The target is the gliding motility lipoprotein GldH from Pedobacter.

Target sequence: MRNSLKGLIILLALFMQACTDNAIIDTFEATKNGNWSYDKPLRAQVDIQDTNMPYHIYINFRHTDDYKYTNVWVRVSFTDPDNKKTVQREEFQLAKPDGEWLGKGSGNLYTYQLIFKENYRFPKKGKYSFVIEQNMRDNPLKAVSDIGLRIEPAH

Starting minibinder: MSLSRREQRRAKARLRRALEADVRARGLDPADYEFEAELRPGGRALVIVYPRDARKPLYRFEVPPE

A model of the two together, with the target as the first chain:
Amino acid sequence: MRNSLKGLIILLALFMQACTDNAIIDTFEATKNGNWSYDKPLRAQVDIQDTNMPYHIYINFRHTDDYKYTNVWVRVSFTDPDNKKTVQREEFQLAKPDGEWLGKGSGNLYTYQLIFKENYRFPKKGKYSFVIEQNMRDNPLKAVSDIGLRIEPAH
Amino acid sequence: MSLSRREQRRAKARLRRALEADVRARGLDPADYEFEAELRPGGRALVIVYPRDARKPLYRFEVPPE
Repeated sequence: MRNSLKGLIILLALFMQACTDNAIIDTFEATKNGNWSYDKPLRAQVDIQDTNMPYHIYINFRHTDDYKYTNVWVRVSFTDPDNKKTVQREEFQLAKPDGEWLGKGSGNLYTYQLIFKENYRFPKKGKYSFVIEQNMRDNPLKAVSDIGLRIEPAH
Repeated sequence: MSLSRREQRRAKARLRRALEADVRARGLDPADYEFEAELRPGGRALVIVYPRDARKPLYRFEVPPE
């Protein structure tokens, strides 16, 4: 039995899985003084050249300890290269009902990759535009330090 | 990758079931409403219920801690 070769193959496979972050965009844009207002949406553009690749699309979101809600509503406007626009409202949970934050904590900040689309194939090559607005009834939405967009290949 | 993907789904489902039960108990259809939930002392959440696309709340209720 070639136990040494089998162990080497397993080690190489583990190494290859650990080595890459292949996101095509991954942004965090700071709000002014933790205030996310209706008139300050996140805007991002991405140029897609592979229409056969499935992607995961996330909203990057970071809030402080002082965020008072357990959820957040956002409105995502998604415009294709031919200026066809889709608008979608999404709700994301940020905490368990008992107040435990679900995000990755560091100091007084909690960071999330909020799932917007999984295994999404872009139907056309070219530039896609995203406009992400807070859609709570509270304006400005306080204690939100950063918003961003992350898109990565699904595999 | 997000450590909270599975936890996000579970938390959303638990709160969703609680608010759907409350809305139905009032004779309302949950599909017509949307919600914001505030953290309260003692691990409670205050759920604020809005008619879909409305800016004014219809009512509020508390969800006890897990």

All structures and changes in binding described here were predicted by computation, and none was measured.

## Step 1: E34N

Glu34, in the binder's first strand, packed against the target's Trp73 and Arg137 and formed salt bridges with Arg89 and Arg137. The Asn variant came out far behind the starting design in the prediction. It could not be placed reliably on the target, perhaps because Asn is too short to reach the arginines.

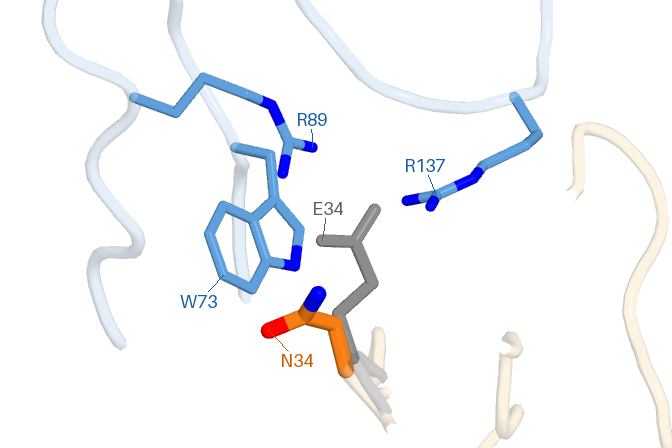
E34N overlaid on the earlier pose near Trp73, Arg89 and Arg137, with the old side chain gray, the new one orange and target residues blue. These views use one predicted model apiece and draw its polar contacts as dashes; the text counts only contacts that most of the models share.

## Step 2: E36S

On the same strand, Glu36 lay against the target's Tyr69, Met136 and Arg137, holding the last by a salt bridge and a backbone hydrogen bond. Ser was predicted to impair binding. Its pose was uncertain, but such a small, neutral residue probably cannot replace those interactions.

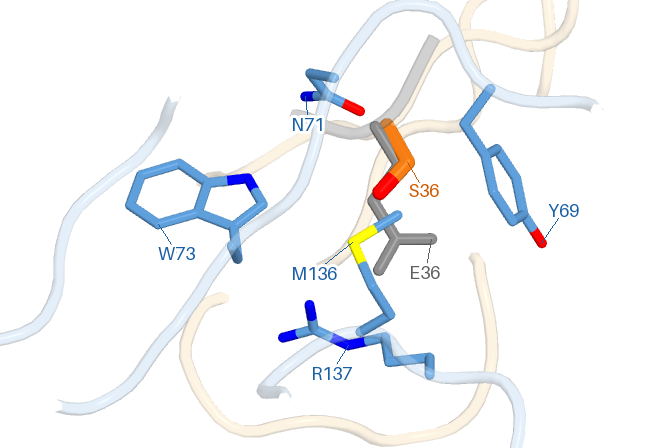
E36S with the target's Tyr69, Met136 and Arg137.

## Step 3: A54S

Ala54, in a binder loop, hydrogen-bonded through its backbone to the target's Arg137. Ser scored level with the incumbent, still the starting design. The bond survived, as expected of a main-chain contact, and the binder's Arg55 gained packing on Arg137 to no evident benefit.

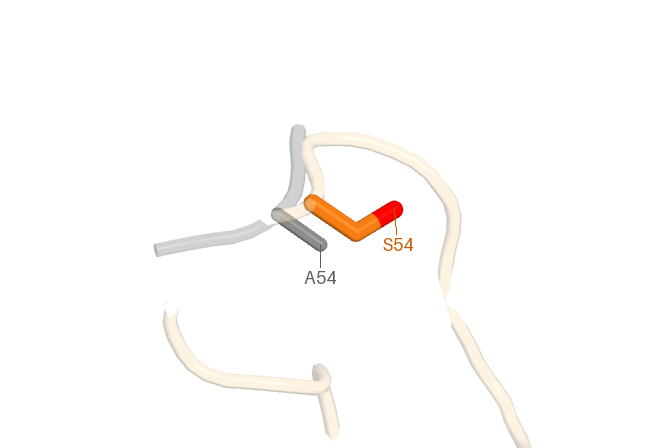
A54S, with no target residue near enough to draw.

## Step 4: E34Q

This mutation removed the charge that Glu34 offered the target's Arg89 and Arg137, while keeping its length. Predicted binding was essentially unchanged. Gln still packed on Trp73 and hydrogen-bonded to both arginines and the Asn135 backbone, although the binder's Glu36 lost its salt bridge. Set beside Asn, this suggests that reach matters more than charge here. Glu stayed.

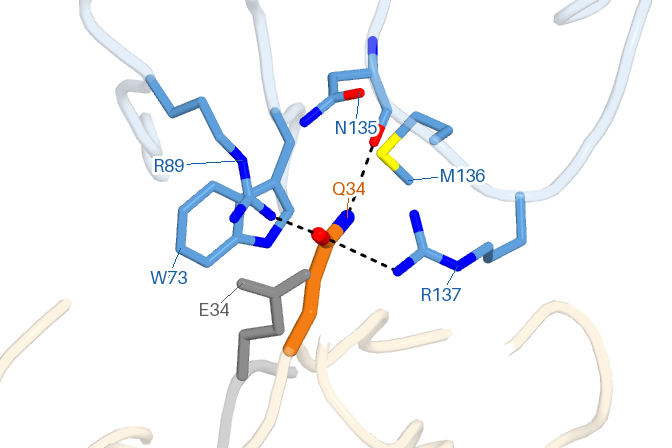
E34Q with the target's Trp73, Arg89, Asn135 and Arg137.

## Step 5: Q8L

Gln8, on the binder's first helix, only grazed the target's Gln113 and Leu114. Leu came out even with the incumbent and was not kept. It packed against Leu102 and Tyr112, and the binder's Phe35 settled against Asn71, but added packing alone was apparently not enough.

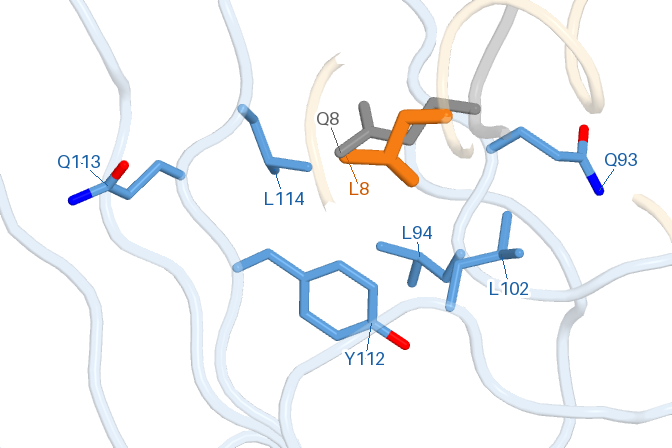
Q8L among the target's Leu102, Tyr112, Gln113 and Leu114.

## Step 6: E38R

Glu38, in the binder's first strand, rested on the target's Tyr69. Arg scored below the incumbent. No dependable pose emerged, though repulsion from the target's nearby Lys68 is a plausible cause.

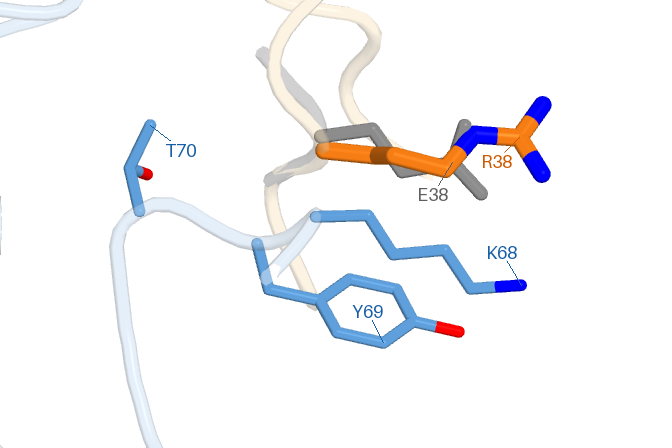
E38R beside the target's Lys68 and Tyr69.

## Step 7: A11K

The binder's helical Ala11 made only glancing contact with the target's Gln93 and Leu102. Lys was predicted to destabilize the complex. With the pose unresolved, one can only guess that a long cation fits poorly so near the target's Lys96.

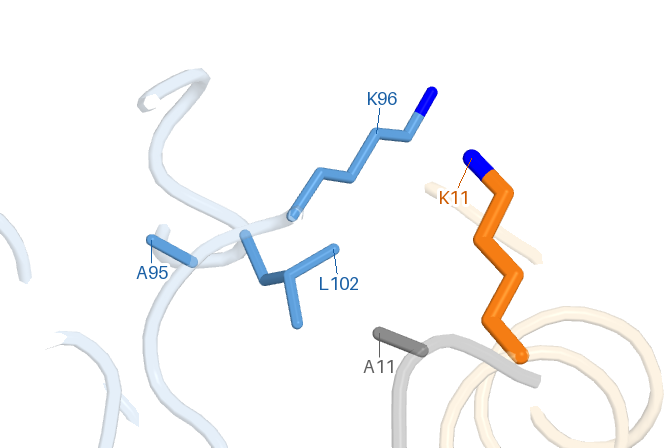
A11K overlaid on the earlier pose, near the target's Ala95, Lys96 and Leu102.

## Step 8: E36W

Here a large aromatic replaced the Glu36 that contacted the target's Tyr69, Met136 and Arg137. It came out behind in the prediction and gave no trustworthy pose. Since both small and bulky replacements lost ground, the carboxylate's pairing with Arg137 is probably what counts.

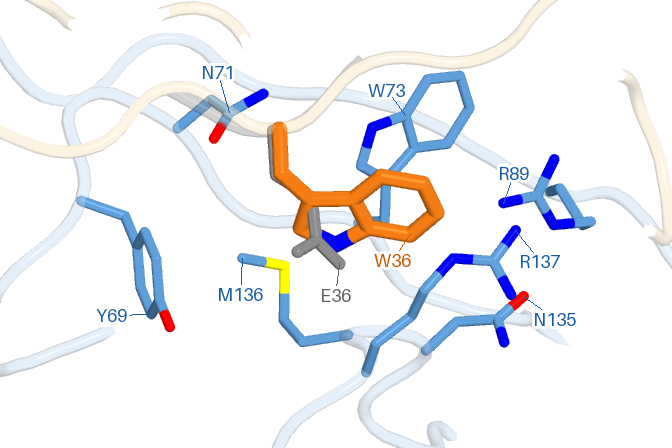
E36W with the target's Tyr69, Trp73, Met136 and Arg137.

## Step 9: E38D

This mutation kept the charge of Glu38 but shortened the side chain lying on the target's Tyr69. Asp was predicted to impair binding. Its placement was uncertain, but negative charge alone evidently did not suffice, and Glu's extra methylene may be needed to cover the ring.

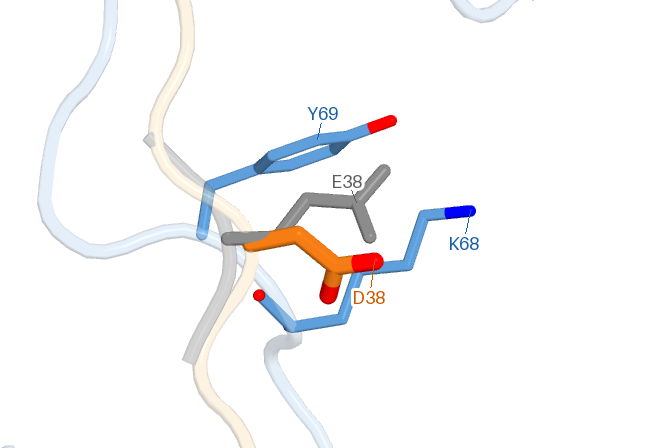
E38D beside the target's Lys68 and Tyr69.

## Step 10: L39I

Leu39, in the binder's first strand, shared a main-chain hydrogen bond with the target's Lys68 and packed on Thr70, Gly99 and Trp101. Ile scored far above the incumbent and took its place. It retained those contacts and added packing on Lys68 and Tyr69. Its β-branched shape probably fits this patch more closely, and also favors the strand conformation that backbone pairing requires.

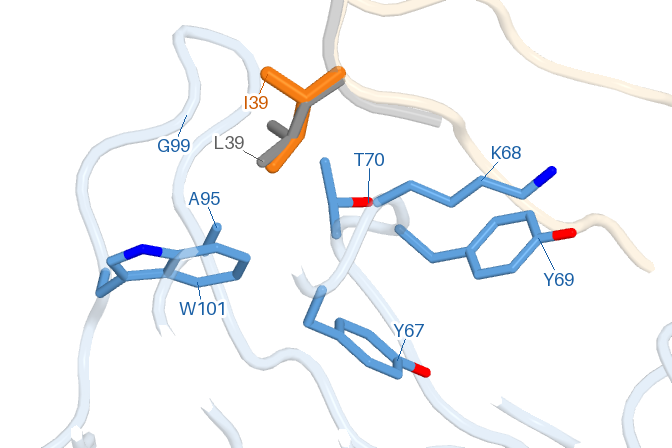
L39I among the target's Lys68, Tyr69, Thr70, Gly99 and Trp101.

## Step 11: Q8K

In the new incumbent, Gln8 just brushed the target's Gln93 and Leu114. Lys came out behind in the prediction. It packed on Leu102 and hydrogen-bonded to that residue's backbone, while the binder's Ala11 met Lys96. These gains do not explain the setback.

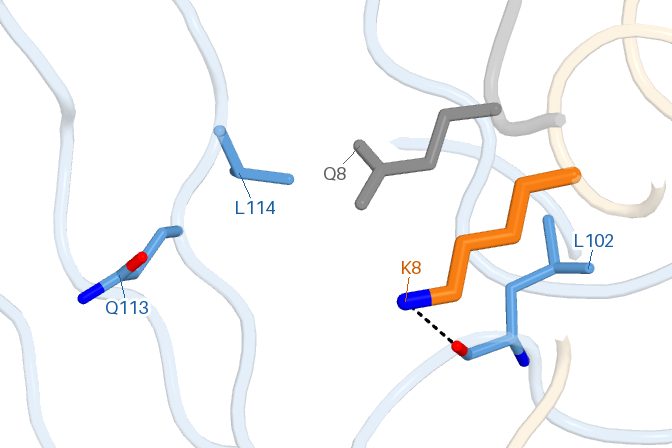
Q8K near the target's Leu102, Gln113 and Leu114.

## Step 12: K12Y

Lys12, on the binder's first helix, packed on the target's Glu91 and Gln93 and hydrogen-bonded to the Glu91 backbone. Tyr was predicted to destabilize the complex. It kept the packing but lost the hydrogen bond, along with a positive charge near an acidic residue. New contacts from the binder's Arg5 to Tyr58 and Leu15 to Gln93 apparently could not compensate.

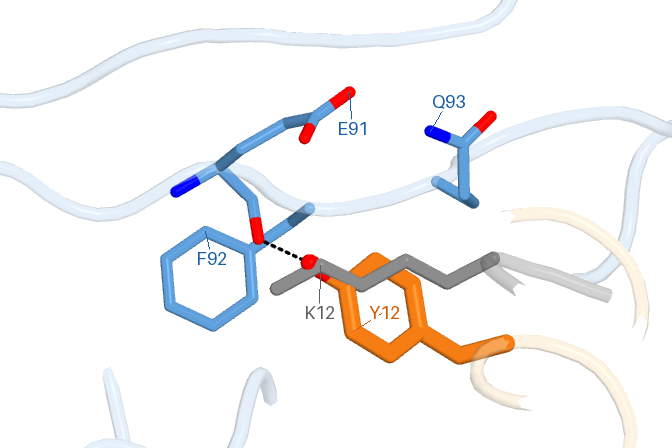
K12Y against the target's Glu91, Phe92 and Gln93.

## Step 13: F35A

Phe35, in the binder's first strand, packed on the target's Glu91 and hydrogen-bonded through its backbone to Asn71 and Trp73. Ala was predicted to improve binding and joined Ile39 in the incumbent. The backbone bonds remained. On the binder's helix, Gln8 gained hydrogen bonds to the backbones of the target's Gln113 and Ile115, Arg5 reached His56, and Leu15 left Pro97. Removing the ring may have let the helix seat better.

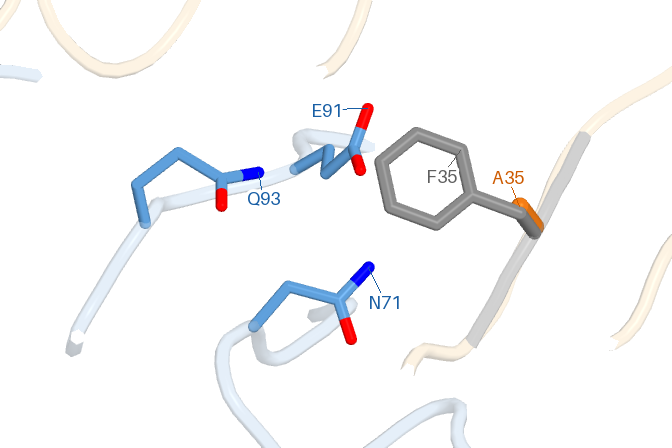
F35A with the target's Asn71, Glu91 and Gln93.

## Step 14: A54G

This mutation removed the methyl of Ala54, whose backbone bonded to the target's Arg137. It made no real difference to predicted binding, so Ala stayed. The bond persisted, again suggesting that the side chain matters little. Elsewhere, the binder's Glu38 gained a salt bridge to Lys68 and Pro51 a backbone hydrogen bond to Arg137, while Arg14 lost touch with Pro97.

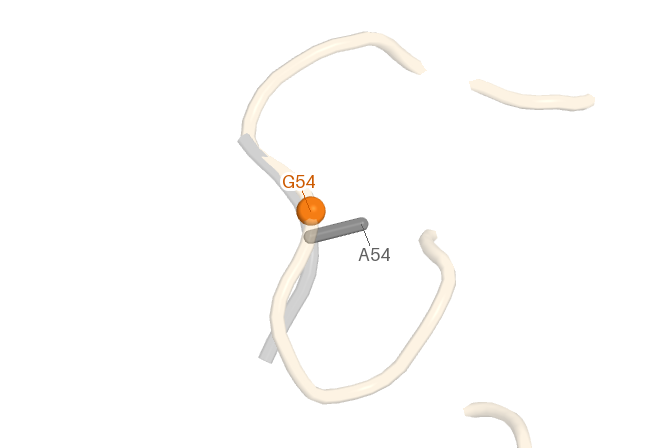
A54G, with no target residue within drawing range.

## Step 15: Y50K

Tyr50, in the binder's second strand, packed against the target's Arg137. Lys scored far below the incumbent and yielded no reliable pose. An aromatic ring can stack with a guanidinium group, whereas Lys would lose that interaction and bring a like charge.

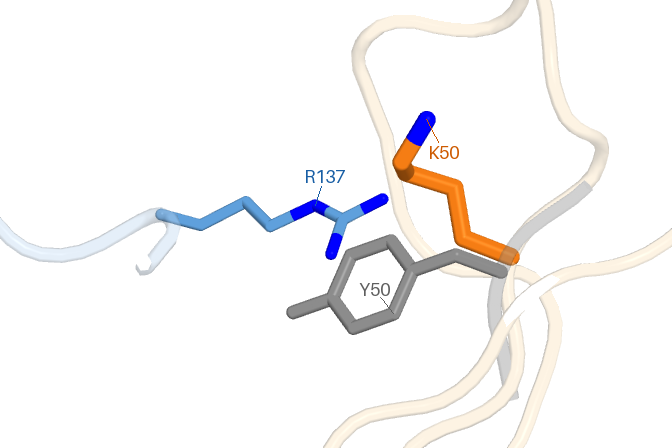
Y50K overlaid on the earlier pose beside the target's Arg137.

## Step 16: R5L

Arg5, early in the binder's first helix, packed on the target's His56, Ile115 and Glu118 and formed a salt bridge with Glu118. Leu tied with the incumbent in the prediction and was not adopted. It preserved the packing without the salt bridge, so that ion pair may contribute little.

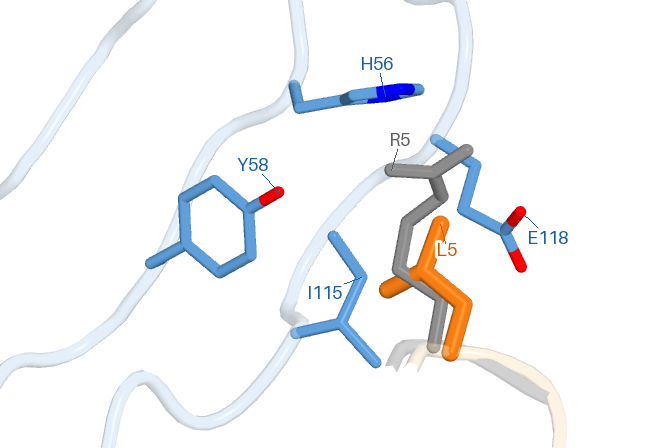
R5L with the target's His56, Ile115 and Glu118.

## Step 17: Q8R

By now Gln8 packed on the target's Ile115 and hydrogen-bonded to the Gln113 and Ile115 backbones. Arg came out ahead in the prediction and was carried forward. It gave up Ile115, kept the Gln113 bond and packed on Leu102 and Tyr112. The binder's Ser4 and Glu7 engaged Leu102 in place of Leu3, Lys12 gained packing on Gln93, and Arg5 lost packing on His56 and Glu118.

Arg may succeed by combining the packing seen with Leu and a hydrogen bond to Gln113, which neither Leu nor Lys made. Those were tried before F35A, however, so the comparison is imperfect.

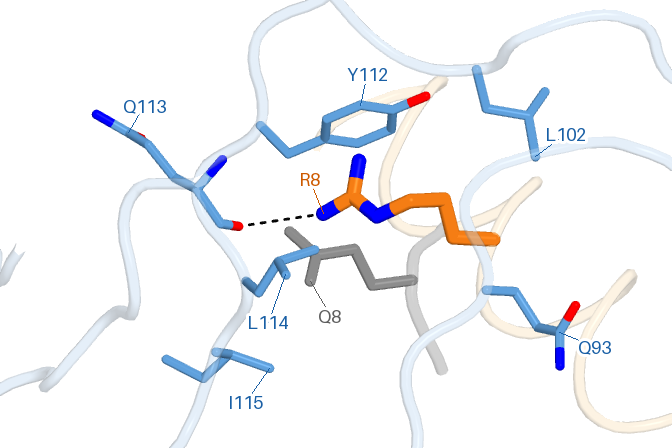
Q8R among the target's Leu102, Tyr112, Gln113 and Ile115.

## Step 18: Y50L

This mutation put an aliphatic side chain where Tyr50 lay on the target's Arg137. Leu was predicted to impair binding severely, and its pose was uncertain. Because Leu is neutral, repulsion cannot explain both results here. The likelier common cause is loss of the ring, which may also support the binder's own fold.

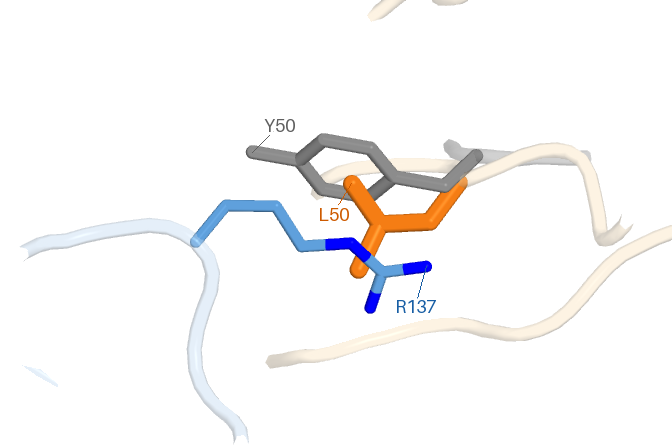
Y50L overlaid on the earlier pose next to the target's Arg137.

## What the target wants

The best design carried Q8R, F35A and L39I. It scored far above the start and had a confidently predicted interface.

Final sequence: MSLSRRERRRAKARLRRALEADVRARGLDPADYEAEAEIRPGGRALVIVYPRDARKPLYRFEVPPE

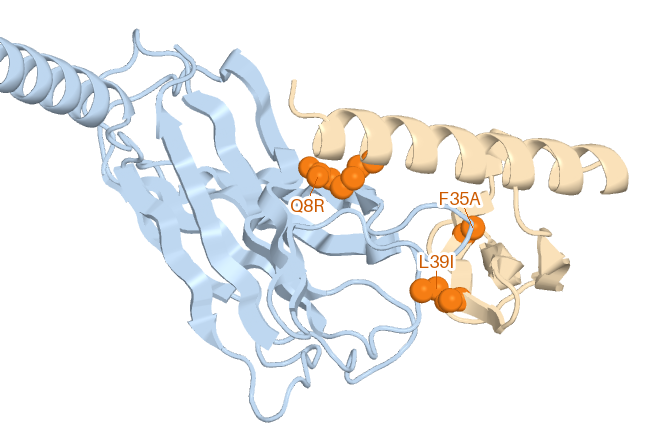
The final complex, with the target pale blue, the binder pale orange and the mutated side chains as orange spheres.

The predictions favor a binder strand whose backbone hydrogen-bonds to the target's Lys68, Thr70, Asn71 and Trp73. Along it, they prefer β-branched Ile at position 39 near the target's Trp101, small Ala at 35, and full-length Glu at 38 beside Lys68 and Tyr69.

The target's Arg137 appears to be the most demanding site. It is best surrounded by Glu or Gln at binder position 34, Glu at 36 and aromatic Tyr at 50. Position 54 contributes through its backbone and tolerated each small residue tried.

On the helix, the predictions favor Arg at 8 against the target's Leu102, Tyr112 and Gln113, and Lys at 12 by Glu91, while position 5 accepts Arg or Leu. They argue against shortening the side chains at 34, 36 or 38, putting Trp at 36 or Tyr at 12, removing the ring at 50, and introducing Lys at 8 or 11 or Arg at 38.